The target was a bacterial HTH arsR-type domain-containing protein, with this sequence: MTNQVFAALADPHRREILLRLATQGQLTTGELTADLNMSRQGATRHLLILQEAGLVHSHREGRTIYRKLNAEPLRGTTEWIQSLEIKWDAALDRLSSTYSDPTM

The starting design was an 88-residue helical minibinder: SEKEKNKKAVEKIIDYLKIMIKEVEKEMAKGKSDEEIAIIIILMALIGGFPLLPLAKIALKYKNNAEELLKYLKKQLKRLEKIRKLMQ

Computed backbone of the complex, before any changes:
């Protein structure tokens, strides 16, 4: 379990970058900057942080550098989420019970 | 107030479930693998934060079956809409 992955996910721009890579496959820095309204310098800095966390891999095809999601480090975060005692069904049942029998 | 906080939370959950359902349907139509779709939903749950984090666990559970994930999300949307009605 790495704190580096959680730190990388803390910034909303980095989360949006990851979502775009997940849905679009691979993208260049230019494509990300155009869609996310951020400077090229800002996007490059975010991508470096994501690469250091292992969440982004980059590869070159000719003169172009493509960025791709690496989902493997997210496995640790899903294991952490699985360890939480947050019970979806129990939470919804509690809400339903609370408002079905209003004690007013 | 606690009731107003709960109403806002319920609305946030409903909004996210609708977006997740639409995204699953869209990505299935594109031919994305079940695991790719689960990863997208995991990321959406992480972006939404608490109280949406349990949906990341659900997406992991159904990582090999996007059809069942979609059915589950639709069922949860109906449950949340009923709860919203109970809250007025």
């Amino acid at each position: 379990m790495t704190n580096q992955v959680f730190a990388a996910l803390a910034d909303p721009h980095r989360r949006e970058i990851l979502l775009r890579l997940a849905t679009q496959g691979q993208l260049t820095t230019g494509e990300l900057t155009a869609d996310l309204n951020m400077s090229r310098q800002g996007a490059t800095r975010h991508l470096l942080i994501l690469q250091e966390a292992g969440l982004v891999h980059s590869h070159r095809e000719g003169r172009t550098i493509y960025r791709k999601l690496n989902a493997e480090p997210l496995r640790g975060t899903t294991e952490w989420i699985q360890s939480l005692e947050i019970k979806w069904d129990a939470a919804l049942d509690r809400l339903s019970s609370t408002y079905s029998d209003p004690t007013m | 107030s606690e009731k107003e906080k709960n109403k806002k939370a319920v609305e946030k959950i409903i909004d996210y479930l609708k977006i997740m359902i639409k995204e699953v349907e869209k990505e299935m139509a594109k031919g994305k693998s079940d695991e790719e779709i689960a990863i997208i939903i995991i990321l959406m749950a992480l972006i939404g934060g608490f109280p949406l984090l349990p949906l990341a666990k659900i997406a992991l559970k159904y990582k090999n079956n996007a059809e069942e994930l979609l059915k589950y999300l639709k069922k949860q949307l109906k449950r949340l809409e009923k709860i919203r009605k109970l809250m007025q």

The site ran from the target's Arg15 to Thr23, along Ala71 to Gln82, and on to a helix bearing Trp88, Leu92 and Tyr99. It was largely hydrophobic, with an acidic patch at Asp89 and Asp93.

Every structure and every change in binding here was computed, and none was checked by measurement. Each variant was compared with the baseline, the best design up to that point. Swapped residues are always the binder's, and the partners they touch are the target's.

## L43F and K57E

Let's begin in the binder's second and third helices. Leu43 had rested on Leu18, Leu19 and Leu74, and Lys57 on Ile81 and Gln82. With L43F and K57E, the binder was predicted to bind less readily. The phenylalanine shifted toward the target's Leu55, Leu69 and Ala71, while the glutamate only grazed the surface. Either change could have loosened the fit.

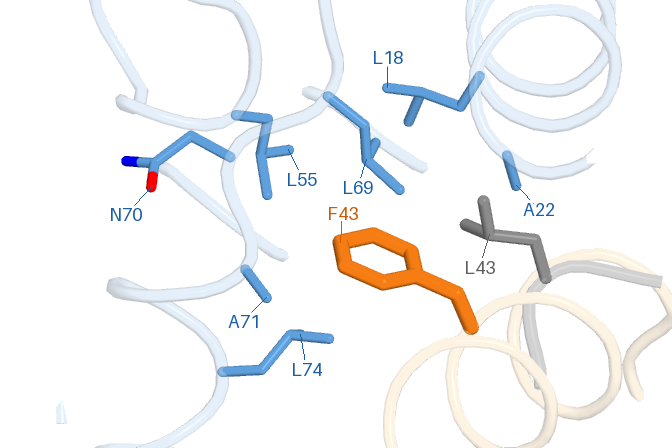
L43F near the target's Leu18, Leu55, Leu69 and Leu74, with the old side chain gray, the new one orange and target residues blue. Each close-up shows one of several predicted models, with close polar atoms joined by dashes; some don't hold up in repeat predictions, and the text doesn't count them.

## N6R and L46N

Asn6 had touched Leu95 and hydrogen-bonded to Tyr99, while Leu46 brushed Leu9, Arg15, Thr77 and Ile81. For this variant, predicted association was strongly disfavored. No reliable complex emerged, though a polar asparagine plausibly sat badly in those mostly oily surroundings.

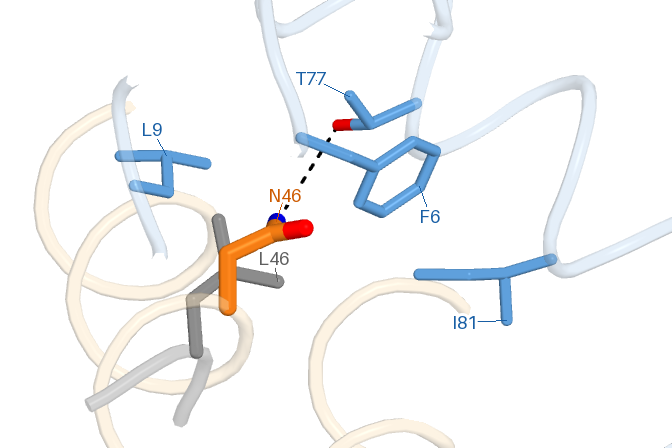
L46N with the target's Phe6, Leu9, Thr77 and Ile81.

## I47T and Q76F

Ile47 had leaned on Arg15 and Leu19, and Gln76 had hydrogen-bonded to Trp88. Following these swaps, the modelled complex was far less stable. Its geometry was uncertain, but threonine offers less hydrophobic surface, and phenylalanine cannot make that hydrogen bond.

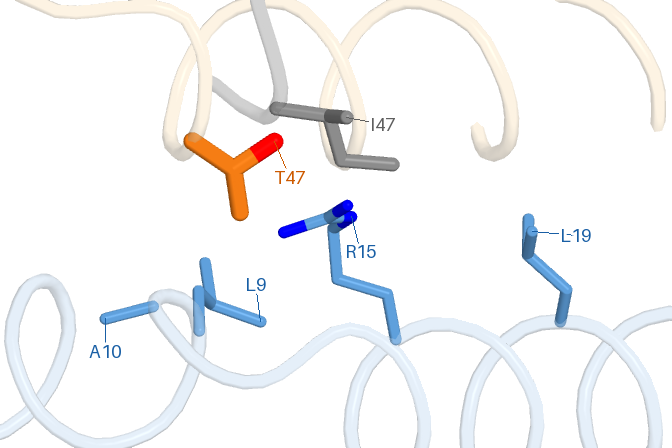
I47T with the target's Leu9, Arg15 and Leu19.

## K3F and I83M

Lys3 had lain against Tyr99, and Ile83 against Leu92, Leu95 and Ser96. The predicted affinity trailed the baseline's. Phenylalanine kept hold of Tyr99, but methionine lost Leu95, and the binder's Arg79 lost its salt bridge to Asp93. The binder's fourth helix may have been unseated.

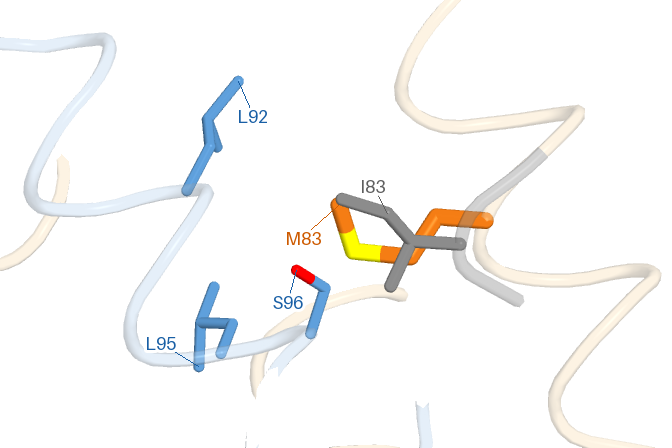
I83M with the target's Leu92, Leu95 and Ser96.

## N6I and Y72K

Here Asn6, the partner of Leu95 and Tyr99, changed along with Tyr72, which skimmed Trp88 and Asp89. The binder was expected to bind about as before. Isoleucine retained only Leu95, and lysine found no lasting partner, so the hydrogen bond to Tyr99 looked dispensable.

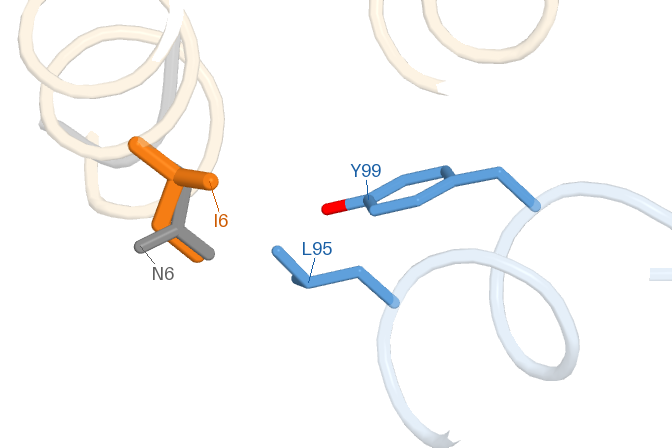
N6I with the target's Leu95 and Tyr99.

## I42P and L60K

Ile42 had just reached Thr78, and Leu60 had rested on Gln82. Computed association was heavily disfavored relative to the baseline, and the binder could not be placed with confidence. Proline lacks the backbone NH that a helix needs, so it may have distorted the second helix, though the lysine could also have contributed.

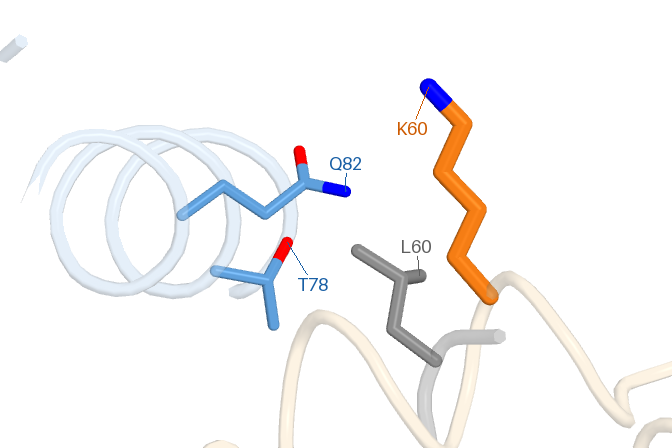
L60K near the target's Thr78 and Gln82, with the variant laid onto the earlier design's pose.

## E2P and Q76V

Glu2 had grazed Tyr99, while Gln76 both touched Trp88 and hydrogen-bonded to it. After these swaps, the predicted complex was less stable. Proline made no steady contact, and valine touched Trp88 without the hydrogen bond. Together with Q76F, that suggested the glutamine's polar tip mattered.

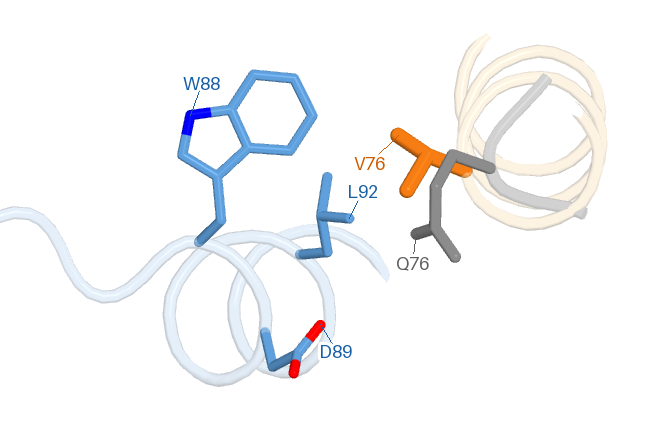
Q76V with the target's Trp88, Asp89 and Leu92.

## N6H and I37V

Asn6, beside Leu95 and Tyr99, now changed together with Ile37, which had no regular target contact. Predicted affinity roughly equalled the baseline's. Histidine reproduced the asparagine's contacts, hydrogen bond included, and valine stayed off the interface.

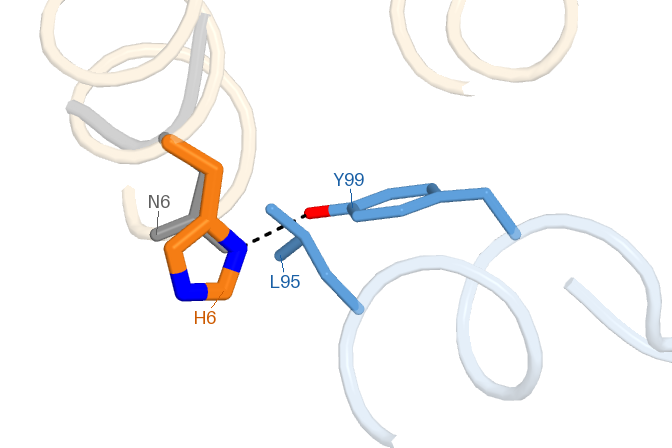
N6H with the target's Leu95 and Tyr99.

## K32E and L46F

Lys32, in a loop, had hydrogen-bonded to the backbone of Thr23. Leu46 had only brushed Leu9, Arg15, Thr77 and Ile81. Carrying these swaps, the binder was predicted to bind far more readily, and it became the baseline.

Look at what the phenylalanine reached: Phe6, Leu9, Leu74, Thr77, Trp80 and Ile81. The glutamate let go of the target, while the binder's Tyr16 and Ile19 picked up the target's Leu19 and Thr23. The likeliest explanation was a ring filling a hydrophobic pocket that leucine had left partly empty, although neither swap was tried alone.

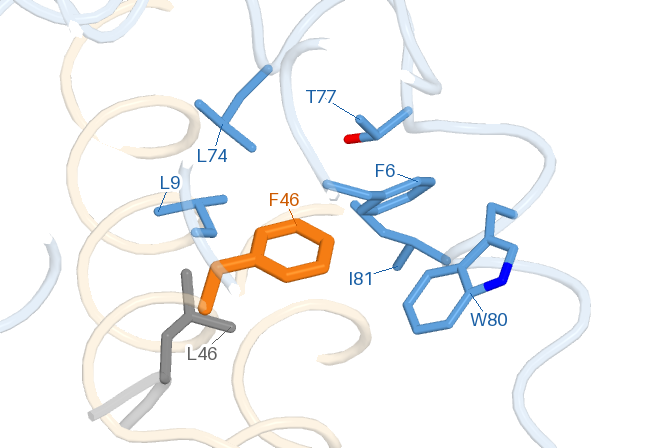
L46F with the target's Phe6, Leu9, Leu74, Thr77, Trp80 and Ile81.

## N6F and L80K

In the new baseline, Asn6 still met Leu95 and Tyr99, and Leu80 sat on Leu92. For this variant, modelled association was strongly disfavored, with no dependable binding geometry. Position 6 had accepted isoleucine and histidine, so I would suspect the charge placed against Leu92, without excluding the bulky ring.

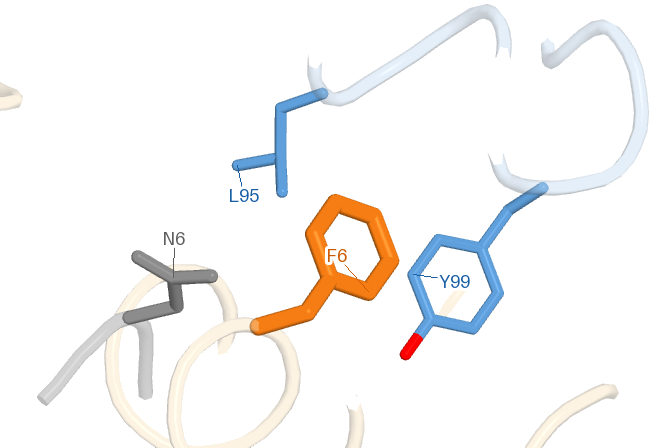
N6F with the target's Leu95 and Tyr99.

## K57Y and R79H

Lys57 had been hydrogen-bonding to the backbone of Gln82 and Leu84, and Arg79 had formed salt bridges with Asp89 and Asp93. Following the swaps, the computed complex was much less stable. Tyrosine still touched Ile81 and Gln82, and histidine touched Leu92, but those polar links were gone. Their loss probably explained the drop.

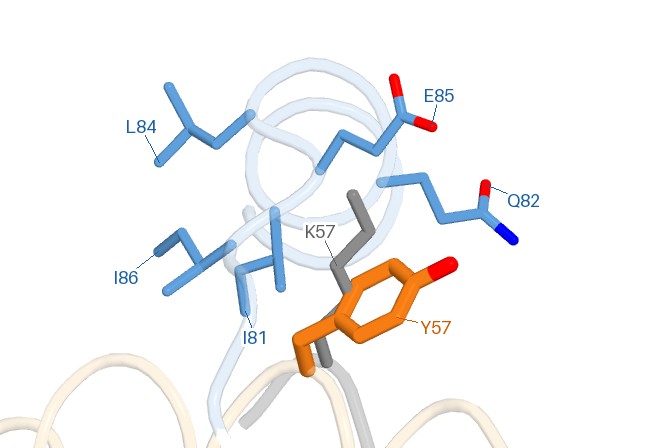
K57Y with the target's Ile81, Gln82, Leu84 and Ile86.

## I39L and I40Y

Ile39 had rested on Ala71 and Arg75, and Ile40 had scarcely reached Ala71. The predicted affinity exceeded the baseline's, so both swaps were carried forward. Leucine met Leu74 and Arg75. Tyrosine spread over Ala22 and Leu69 and hydrogen-bonded to the Ala22 backbone. Together they seemed to cover this edge of the site more fully.

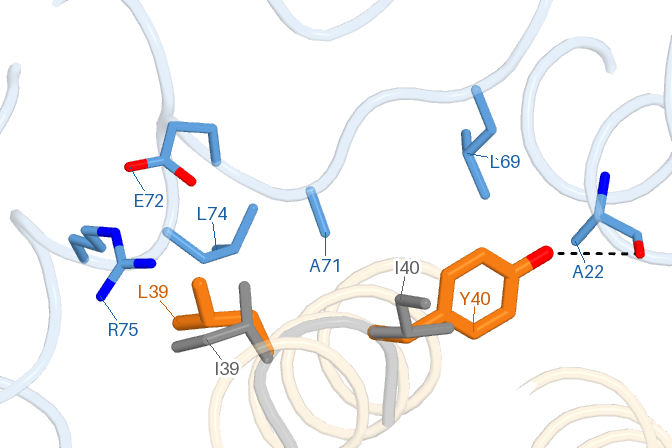
I39L and I40Y with the target's Ala22, Leu69, Ala71, Leu74 and Arg75.

## K3R and M87L

Lys3 and Met87, at opposite ends of the binder's chain, had both leaned on Tyr99. With these swaps, predicted binding was essentially unchanged. Arginine and leucine kept those contacts, as you might expect of conservative replacements.

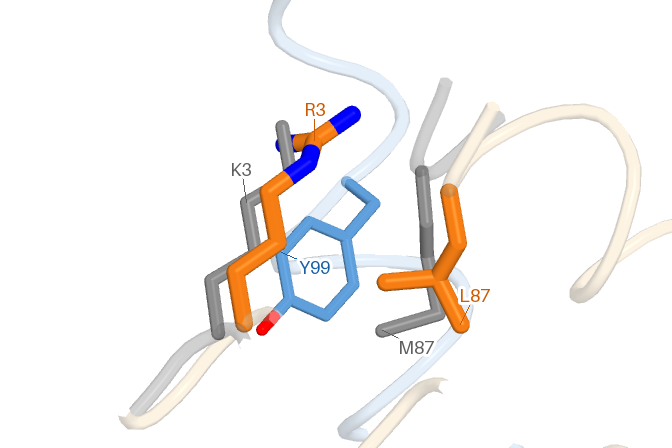
K3R and M87L with the target's Tyr99.

## E2M and I42N

Glu2 had skimmed Tyr99, and Ile42 by now sat against Leu74 and Ile81. Predicted association was sharply disfavored relative to the baseline. Methionine also barely reached Tyr99, whereas asparagine kept Leu74 but lost Ile81. A polar amide probably suited that hydrophobic surface poorly.

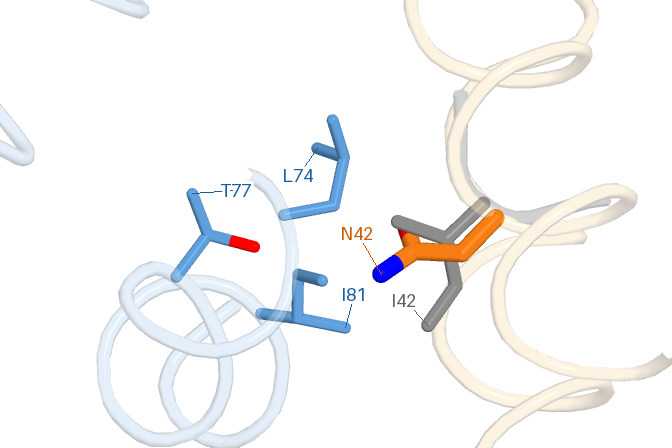
I42N with the target's Leu74, Thr77 and Ile81.

## E2F and K57Q

Glu2, at the fringe of Tyr99, changed here with Lys57, which bonded to the backbone of Gln82 and Leu84. The modelled complex was about equally stable. Phenylalanine stayed peripheral, and glutamine hydrogen-bonded to the backbone of Ile81 and Leu84. Glutamate and tyrosine had made no such bonds, so a flexible donor seemed to matter more than positive charge.

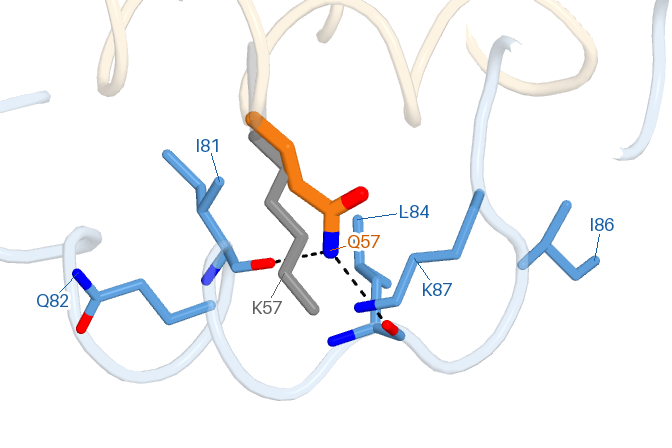
K57Q with the target's Ile81, Gln82 and Leu84.

## K3R and E23I

Lys3 had lain on Tyr99, and Glu23 had brushed Ala22. The expected affinity surpassed the baseline's, and this variant took its place. Both new residues kept much the same contacts. Elsewhere, the binder's Leu39 gained Ala71 and its Ile47 lost Leu19. K3R had brought no gain alongside M87L, which hinted at E23I, but the contacts did not explain the improvement.

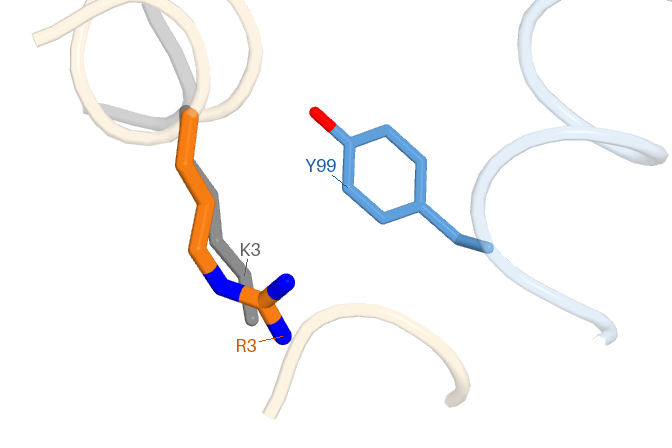
K3R with the target's Tyr99.

## I47W and L86Q

Ile47 had rested on Arg15 and Leu18, and Leu86 on Tyr99. Bearing these swaps, the binder was predicted to bind far less readily. Tryptophan hydrogen-bonded with Arg15 and touched Leu19, and glutamine reached Tyr99 and Ser100. But the binder's Tyr16, Ile19 and Leu43 each lost a target partner. Perhaps the large ring pushed its neighbors out of place.

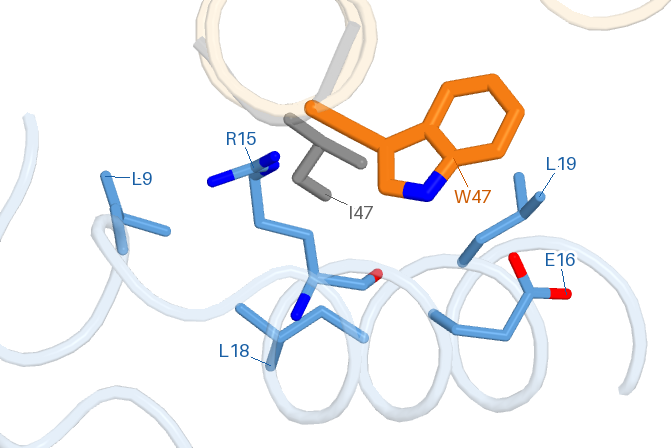
I47W with the target's Arg15, Leu18 and Leu19.

## L39V and F46H

Leu39 had spanned Ala71, Glu72, Leu74 and Arg75, while Phe46 occupied the pocket around Trp80. Computed association was disfavored relative to the baseline. Valine lost Glu72 and Leu74, and histidine lost Phe6 and Thr77. Both were smaller, and histidine more polar, so looser hydrophobic packing was the likely cause.

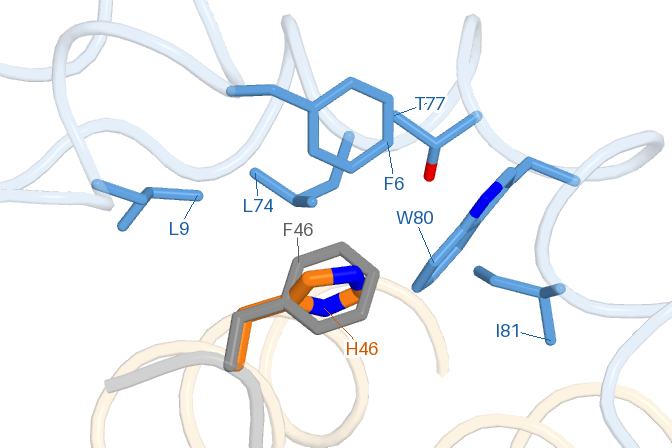
F46H with the target's Phe6, Leu9, Leu74, Thr77, Trp80 and Ile81.

## R3L and E35D

Arg3 had leaned on Tyr99, and Glu35 had formed a salt bridge with Arg75. Following these swaps, the predicted complex was about as stable as before. Leucine kept Tyr99 and aspartate kept the salt bridge, so both positions appeared to allow some freedom.

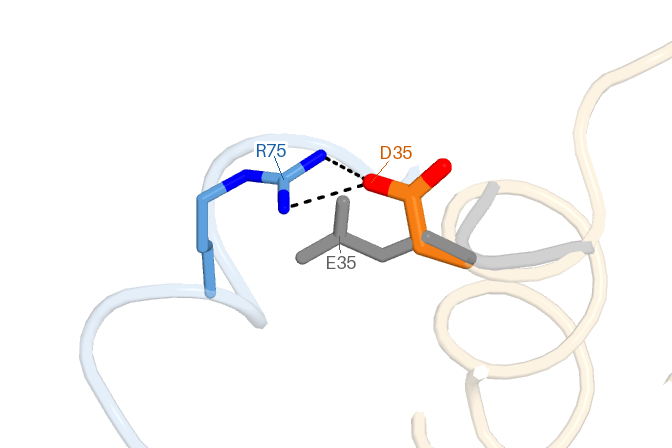
E35D with the target's Arg75.

## What this target wants

The best design carried K3R, E23I, K32E, I39L, I40Y and L46F. It was predicted to bind far better than the start, with a confidently modelled interface.

Its sequence was: SEREKNKKAVEKIIDYLKIMIKIVEKEMAKGESDEEIALYIILMAFIGGFPLLPLAKIALKYKNNAEELLKYLKKQLKRLEKIRKLMQ

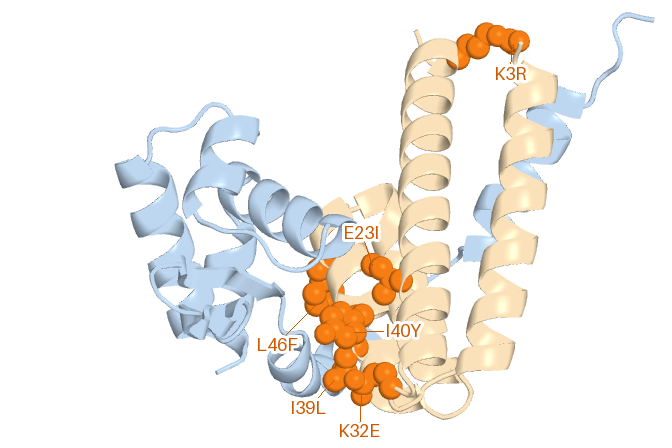
The final complex, with the target pale blue, the binder pale orange and side chains that differ from the start as orange spheres.

So what should you take away? Swaps came in pairs, so these lessons are inferences. Above all, the predictions favored a hydrophobic face on the binder's second helix, with Phe46 filling the target's pocket of Phe6, Leu9, Leu74, Thr77, Trp80 and Ile81. Around it they favored the binder's Leu39, Tyr40, Ile42, Leu43 and Ile47, and in its fourth helix Leu80 and Ile83, facing the target's Leu92 and Leu95.

They also favored particular polar groups on the binder: lysine or glutamine at 57 for the target's backbone near Leu84, Gln76 for Trp88, and Arg79 for Asp89 and Asp93. Either acidic residue at 35 served the target's Arg75, and binder positions 2 and 3, near Tyr99, looked forgiving.

The predictions argued against polar or charged side chains at binder positions 42, 46 and 80, proline within the second helix, and large rings at 43 or 47. Added bulk seemed to pay where the target had room for it.